Fitting a nanobody loop to a HesB/IscA family protein

One methionine on this target offers a binder two kinds of grip: a greasy side chain to lean on and a backbone available for hydrogen bonds. It sits in a strand of a HesB/IscA family protein from the Rhizobium/Agrobacterium group, and the binder here is a nanobody. All structures and outcomes below are computed, so the verdicts rest on predicted interfaces and not on measured affinity.

Target sequence: MTSILNITAAAAERIRELAVANDGKPLRLSVVKSGCSGNKYDMKFVDQADPADEKVSDNGTDILVDPHSLLMVFGMTIDWKEDRFGRQFTFDNPLEAGRCGCGESFHV

Starting nanobody: QVQLQESGGGLVQAGGSLRLSCAASGGTLSKYLMAWFRQAPGKAREFAAGISRSGSSTDYEDSVKGRFTISRDNAKNTMYLQMNSLKPEDTAVYYCAADRSILNVIPDSEGDIDYWGKGTQVTVSS

Computed backbone of the complex, before any changes:
């Protein structure tokens, strides 16, 4: 089956590192409404998988995706970037039309 | 799972100050993005202030900007809200809130929050 979204090797490695620190709990991706009148990504380790969640596998790691968010993240790539100012996950989403001035939310 | 307990609430005259504290047990606060939410009588619980895991970034609801200061002391496993120039409209139950997201985005929505404190009453009299 074609993957809903992509996870780079760097992001997958980072997710596996974080999973060890979080007792092997599953990582869940969702898109939530932002106070900037848009959407923002959320990723958190959850105590147990919801049977309704979609499982995405790439580069040796699995994540869960909130089914209500699937259409908003289809075709997205999750990457991990490191520079001298920080280390962070990035989201390259072909459906984004723009981000708000704060940089924390997006619209489609 | 972390458990959150607020303290420092009470009755204060308009123009006065209070400092709220949120202590954590059963977990380490440095893992969480943190926020204060408040619920005025008859209203929904709303974001007031938020802070990143390290304390380097903060955000505030517009009506409290310049009057409230959120801070955290990760070594003491505690978060604070310094409230100055208090107004009667600040009267609310104030809740300590924790978000376990691995992203670095301040939790400004109720849906972002994984753990809630029990709340502490702040009453500002005229």
């Amino acid at each position: 089956m074609t993957s809903i979204l992509n996870i780079t090797a760097a992001a997958a490695e980072r997710i596996r590192e974080l999973a060890v620190a979080n007792d092997g709990k599953p990582l869940r991706l969702s898109v939530v409404k932002s106070g900037c009148s848009g959407n923002k990504y959320d990723m958190k380790f959850v105590d147990q998988a919801d049977p309704a969640d979609e499982k995405v596998s790439d580069n040796g790691t699995d994540i869960l995706v909130d089914p209500h968010s699937l259409l908003m993240v289809f075709g997205m790539t999750i990457d991990w970037k490191e520079d001298r100012f920080g280390r962070q996950f990035t989201f390259d989403n072909p459906l984004e039309a723009g981000r708000c001035g704060c940089g924390e939310s997006f619209h489609v | 799972q972390v458990q959150l307990q607020e303290s420092g609430g009470g009755l204060v005259q308009a123009g006065g100050s209070l400092r709220l504290s949120c202590a954590a047990s059963g977990g380490t606060l440095s893992k969480y993005l943190m926020a204060w939410f408040r619920q005025a009588p008859g209203k929904a619980r709303e974001f007031a202030a938020g802070i990143s895991r390290s304390g380097s970034s903060t955000d505030y609801e517009d009506s409290v900007k310049g009057r409230f200061t959120i801070s955290r002391d990760n070594a003491k496993n505690t978060m604070y809200l310094q409230m100055n120039s208090l107004k009667p409209e600040d009267t609310a139950v104030y809740y300590c809130a924790a978000d376990r997201s691995i992203l670095n985005v301040i939790p400004d929505s109720e849906g972002d929050i994984d753990y809630w404190g029990k709340g502490t009453q702040v009453t500002v009299s005229s």

Numbering runs sequentially along each chain, not by an antibody scheme. The methionine is Met43, and the nanobody reaches it through its third binding loop, CDR3. Every mutation is in the nanobody, in CDR3 unless noted. Each variant is built on and compared with the incumbent, the best design so far.

What do Asn104Asp and Asp112Glu do together? Result: predicted affinity increases greatly, and this variant becomes the incumbent. Position 104 has no steady target contact before or after. Glu112 keeps a salt bridge to the target's Lys40 and a backbone hydrogen bond to Lys44, now touches Val32, and no longer crowds the like-charged Asp42. The extra methylene plausibly eases repulsion, though the two mutations are not separated.

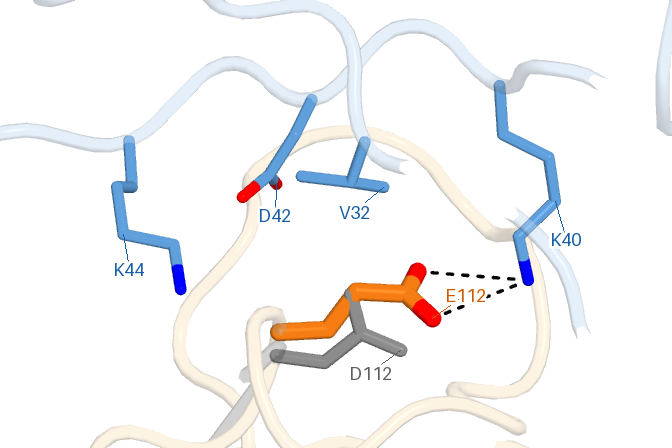
Asp112Glu near Val32, Lys40, Asp42 and Lys44, with the old side chain gray, the new one orange and target residues blue. Only one of the repeated predictions is pictured each time, with dashes for its possible hydrogen bonds; the text goes by what most predictions agree on, which may be fewer bonds.

How do Asp99Ser and Gly111Glu fare? Result: the variant is a better predicted binder, and both mutations are carried forward. Ser99 gives up a salt bridge to the target's Lys44 but removes another negative charge from beside Asp42. Glu111 rests against Val32 and hydrogen-bonds to the Lys33 backbone, where glycine made no lasting contact. Either change could account for the gain.

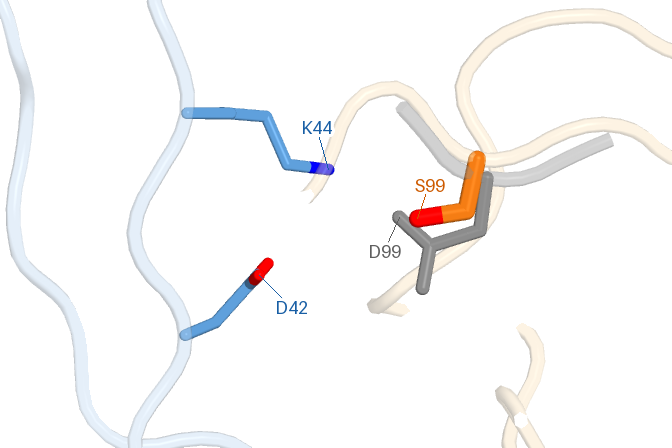
Asp99Ser beside the target's Asp42 and Lys44.

What about Ser101Thr with Leu103Val? Result: the nanobody is less likely to bind, by the model, so the incumbent stays. Thr101 preserves serine's hydrogen bonds to the target's Asp42 and the Met43 backbone, and adds contact with Lys44. The shorter Val103 loses Tyr41 and Phe89. Thinner packing may contribute, but so may threonine's extra methyl group.

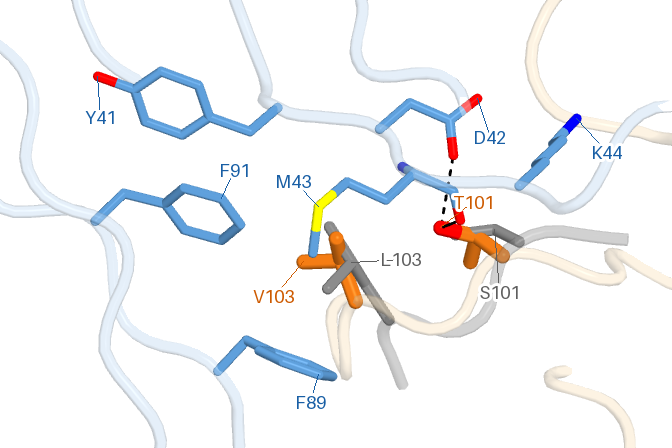
Ser101Thr and Leu103Val with the target's Tyr41, Asp42, Met43, Lys44, Phe89 and Phe91.

What follows from Ile102Gly and Asp108Asn? Result: predicted affinity decreases sharply, and the variant is dropped. The model cannot place it with confidence, so only the old contacts are informative. Ile102 nestles among the target's Leu27, Met43, Phe45 and Phe89, and Asp108 pairs with Lys40. Removing that hydrophobic side chain is a likely cause, although a charge disappears too.

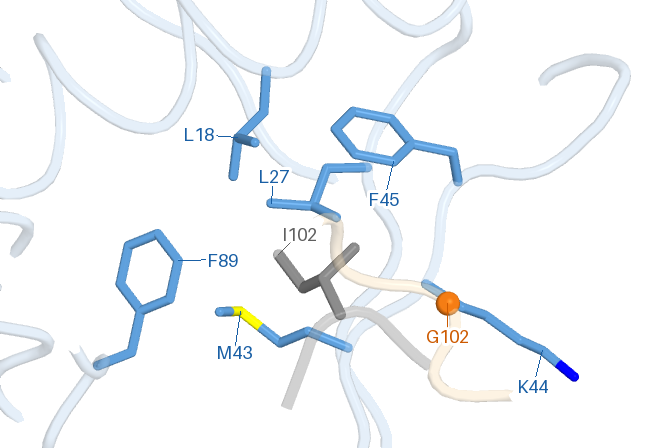
Ile102Gly amid the target's Leu27, Met43, Phe45 and Phe89.

Where do Arg100Thr and Asp108Arg lead? Result: predicted affinity is about unchanged, and the incumbent remains. Thr100 lacks arginine's salt bridge to the target's Asp47 and its hydrogen bond to the Phe45 backbone. Arg108 only grazes Lys40, while the nanobody's Ser101 gains contact with Lys44. The contacts do not explain why losing two salt bridges costs so little.

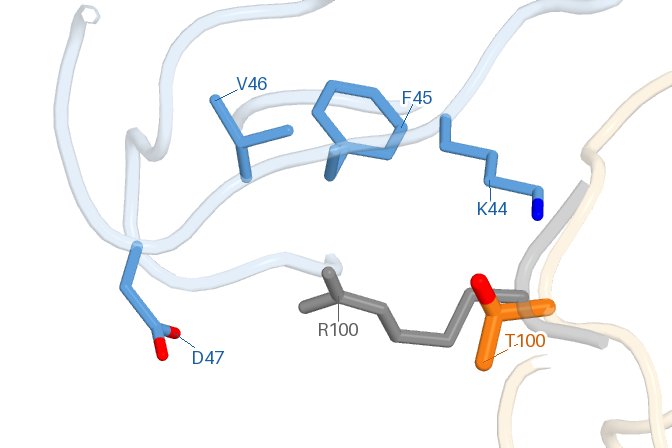
Arg100Thr near the target's Lys44, Phe45 and Asp47.

What happens with Ser52Asn, in CDR2, and Val105Gly? Result: this is a better predicted binder and the new incumbent. Neither residue at 52 holds a target contact, and Gly105 merely brushes the target's Glu104, which valine lay against. Further along, the nanobody's Asp108 gains a hydrogen bond to the target's Gly35 backbone. Glycine's flexibility may let the loop settle, though Asn52 could act indirectly.

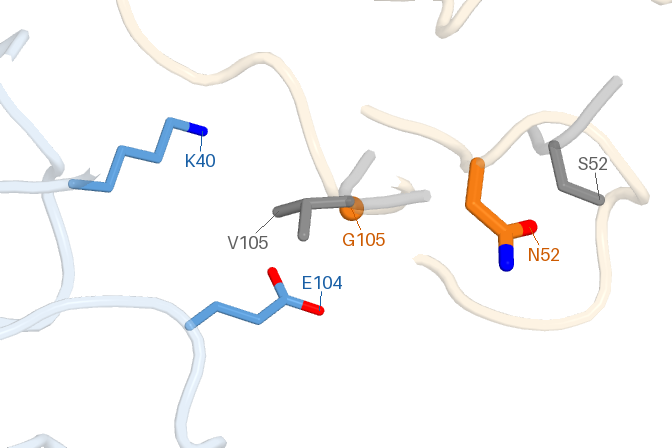
Val105Gly and Ser52Asn, with the target's Lys40 and Glu104.

How does the loop respond to Ser99Trp and Ser101His? Result: the variant is far less likely to bind, by the model, and is set aside. No reliable pose emerges. Ser99 only skims the target's Lys44, but Ser101 lies close to the strand, bonded to Asp42 and the Met43 backbone. Two bulky rings may simply not fit there.

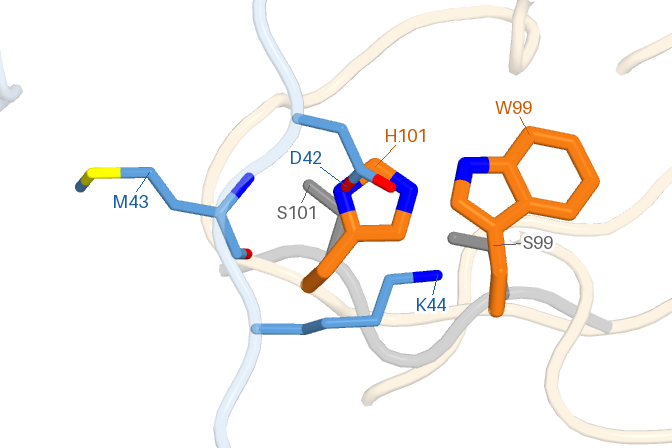
Ser101His and Ser99Trp near the target's Asp42, Met43 and Lys44, with the variant laid onto the earlier design's pose.

What is the effect of Ile102Phe and Asp114Ser? Result: predicted affinity decreases steeply, leaving the incumbent in place. The binding arrangement is again uncertain. Phenylalanine is hydrophobic, but its rigid ring may not suit the space between the target's Leu27, Met43, Phe45 and Phe89. Serine also cannot replace Asp114's salt bridge to Lys44, so the blame may be shared.

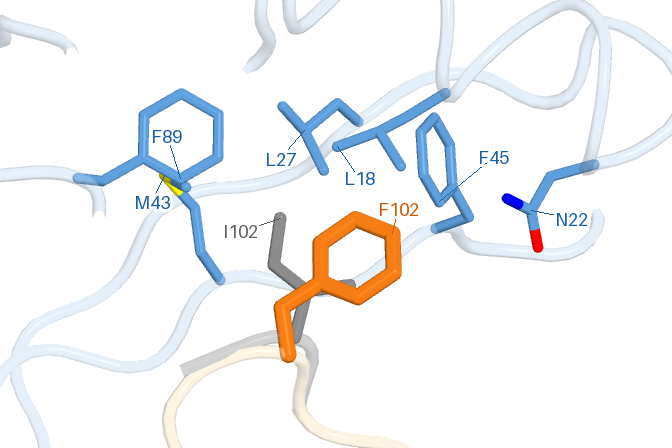
Ile102Phe among the target's Leu27, Met43, Phe45 and Phe89.

And Asp108Glu with Asp114Ser? Result: the pair makes a much poorer predicted binder and is not kept. Asp108 by now hydrogen-bonds to the target's Ser34 and Gly35 as well as pairing with Lys40, and the longer Glu108 retains only the Gly35 backbone bond. Ser114 forfeits the salt bridge to Lys44, and the nanobody's Ser109 lets go of the target's Lys33. Keeping the charge at 108 does not keep its contacts.

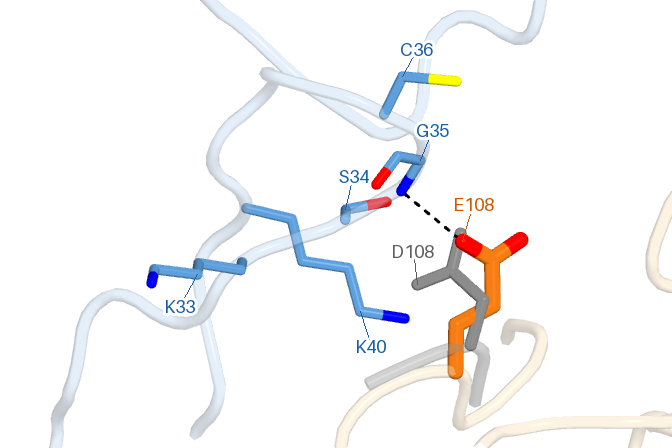
Asp108Glu beside the target's Lys33, Ser34, Gly35 and Lys40.

What comes of Ile102Leu and Leu103Val? Result: predicted affinity holds roughly level, and the incumbent is retained. Leu102 loses the target's Leu27 but keeps Met43, Phe45 and Phe89, along with the backbone-to-backbone bond to Met43. Val103 touches only Tyr41 and Phe91. The patch seems to tolerate some reshuffling of aliphatic side chains, so valine at 103 is not always costly.

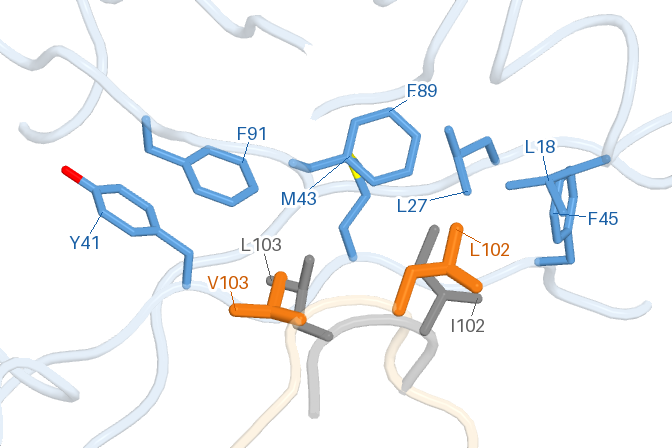
Ile102Leu and Leu103Val against the target's Leu27, Tyr41, Met43, Phe45, Phe89 and Phe91.

How about Leu103Ile and Ser109Asp? Result: predicted affinity decreases, so neither is adopted. Ile103 keeps leucine's partners except the target's Phe89. Asp109 touches Lys33 but no longer hydrogen-bonds to its backbone, and the nanobody's Glu111 slips off Val32. Since position 103 also lost Phe89 in the previous variant at no clear cost, the change at 109 is a reasonable suspect.

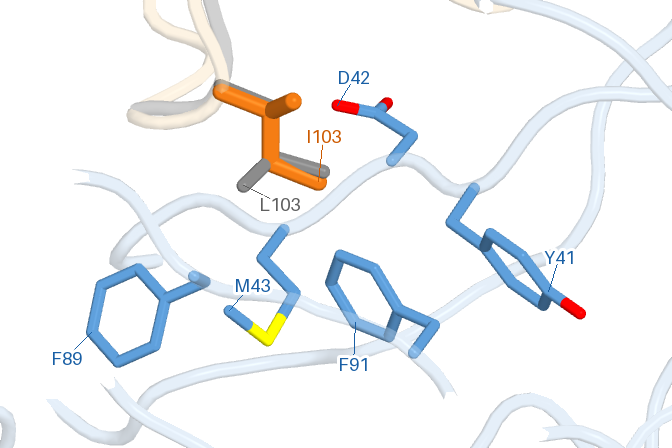
Leu103Ile with the target's Tyr41, Asp42, Met43, Phe89 and Phe91.

What do Asp108Ser and Glu112Asp bring? Result: by the model, binding is much less likely, and the incumbent stands. Ser108 makes no steady contact, abandoning the target's Ser34, Gly35 and Lys40. The nanobody's Ile106 and Ser109 also lose their hydrogen bonds to Lys40 and Lys33. Asp112 keeps glutamate's bonds, so the visible damage centers on 108, which may help hold this stretch in place.

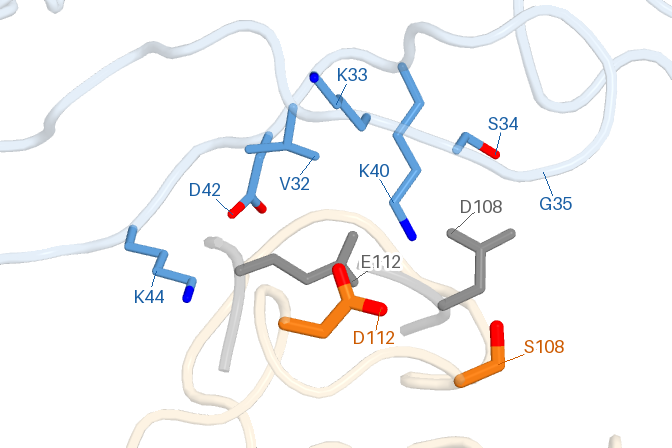
Asp108Ser and Glu112Asp near the target's Lys33, Ser34, Gly35, Lys40 and Lys44.

What if Gly105Val accompanies Glu112Asp? Result: a far poorer predicted binder, which is discarded. Both mutations restore starting residues. Val105 rests on the target's Glu104 again, and Asp112 still pairs with Lys40 but is back beside Asp42. Renewed repulsion and a stiffer loop are both plausible causes.

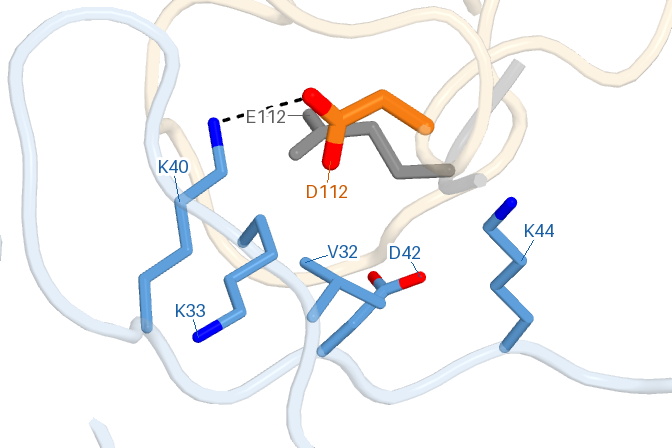
Glu112Asp near the target's Val32, Lys40, Asp42 and Lys44.

How do Asp108Gln and Glu112Trp compare with the incumbent? Result: predicted affinity decreases by a wide margin, and both are left behind. Gln108 holds the target's Gly35 but not Ser34, and Trp112 lies against Val32 and Lys40. Neither can form a salt bridge, so Lys40 loses both acidic partners, and the nanobody's Ser101 loses its bond to the Met43 backbone. The added packing apparently cannot compensate.

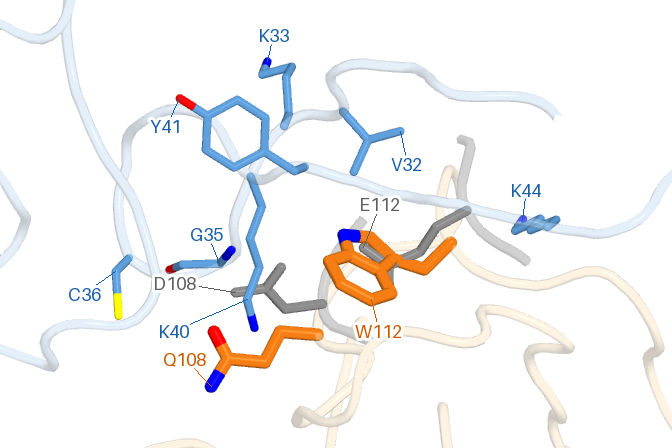
Asp108Gln and Glu112Trp around the target's Val32, Gly35, Lys40 and Lys44.

What is the outcome of Arg100Phe and Ser101Tyr? Result: the variant is far less likely to bind, by the model, and goes no further. It has no dependable pose. Arg100's links to the target's Phe45 and Asp47 proved expendable earlier, which casts suspicion on tyrosine crowding Ser101's spot by Asp42 and Met43. Phenylalanine's bulk could matter too.

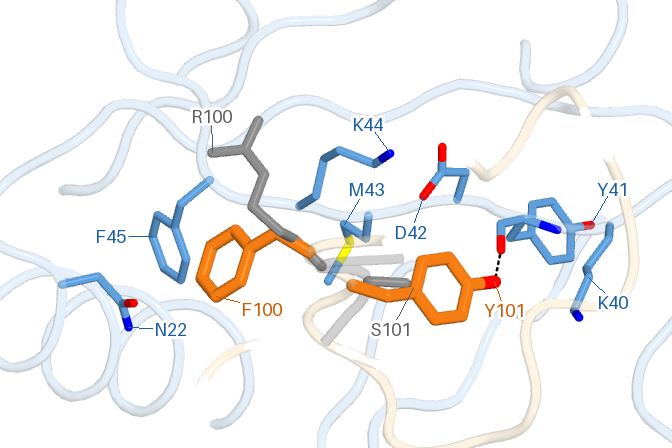
Arg100Phe and Ser101Tyr along the target's Asp42, Met43, Lys44 and Phe45.

What do Arg100Glu and Ser101Ile change? Result: this is a much poorer predicted binder, and the incumbent stays. Glu100 loses the salt bridge to the target's Asp47 and only brushes the strand. Ile101 touches Asp42 and Lys44 but has no hydroxyl for serine's hydrogen bonds, and the nanobody's Leu103 loses contact with Asp42. Covering a carboxylate with a greasy side chain probably hurts, as may the reversed charge at 100.

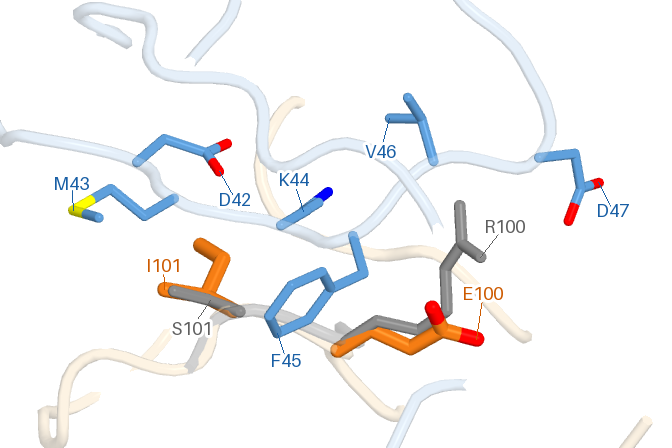
Arg100Glu and Ser101Ile beside the target's Asp42, Met43, Lys44, Phe45 and Asp47.

The best design overall carries Ser52Asn, Asp99Ser, Asn104Asp, Val105Gly, Gly111Glu and Asp112Glu. It is a far better predicted binder than the start, with a confidently modelled interface.

Final nanobody: QVQLQESGGGLVQAGGSLRLSCAASGGTLSKYLMAWFRQAPGKAREFAAGINRSGSSTDYEDSVKGRFTISRDNAKNTMYLQMNSLKPEDTAVYYCAASRSILDGIPDSEEEIDYWGKGTQVTVSS

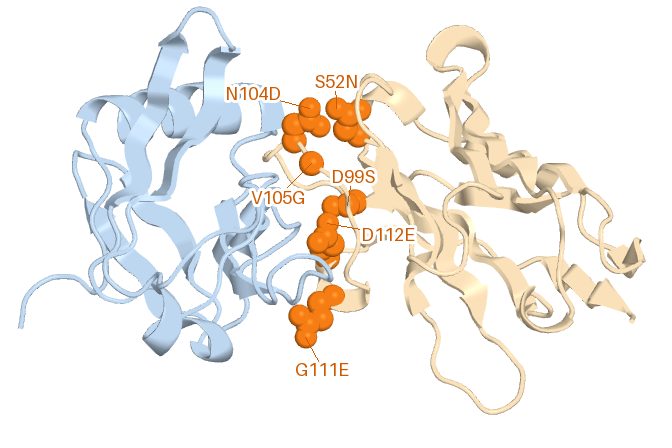
The whole final complex, with the target pale blue, the nanobody pale orange and the side chains that differ from the start as orange spheres.

So what does this target want? With the caveat that mutations always came in pairs, the predictions favor medium-sized aliphatic side chains at nanobody positions 102 and 103, covering the target's Met43 and the aromatics around it, and a small hydroxyl at 101 for Asp42 and the Met43 backbone. They favor acids for the target's lysines, with Asp108 and Glu112 at Lys40 and Asp114 at Lys44. Glycine at 105 appears to help Asp108 reach the Ser34 and Gly35 loop, while Ser109 and Glu111 hold the Lys33 backbone. Arg100 pairs with Asp47 but seems less essential. The predictions argue against glycine or a ring at 102, bulk at 101, stripping the lysines of their acidic partners, and aspartates at 99 or 112, which sit close to the target's Asp42.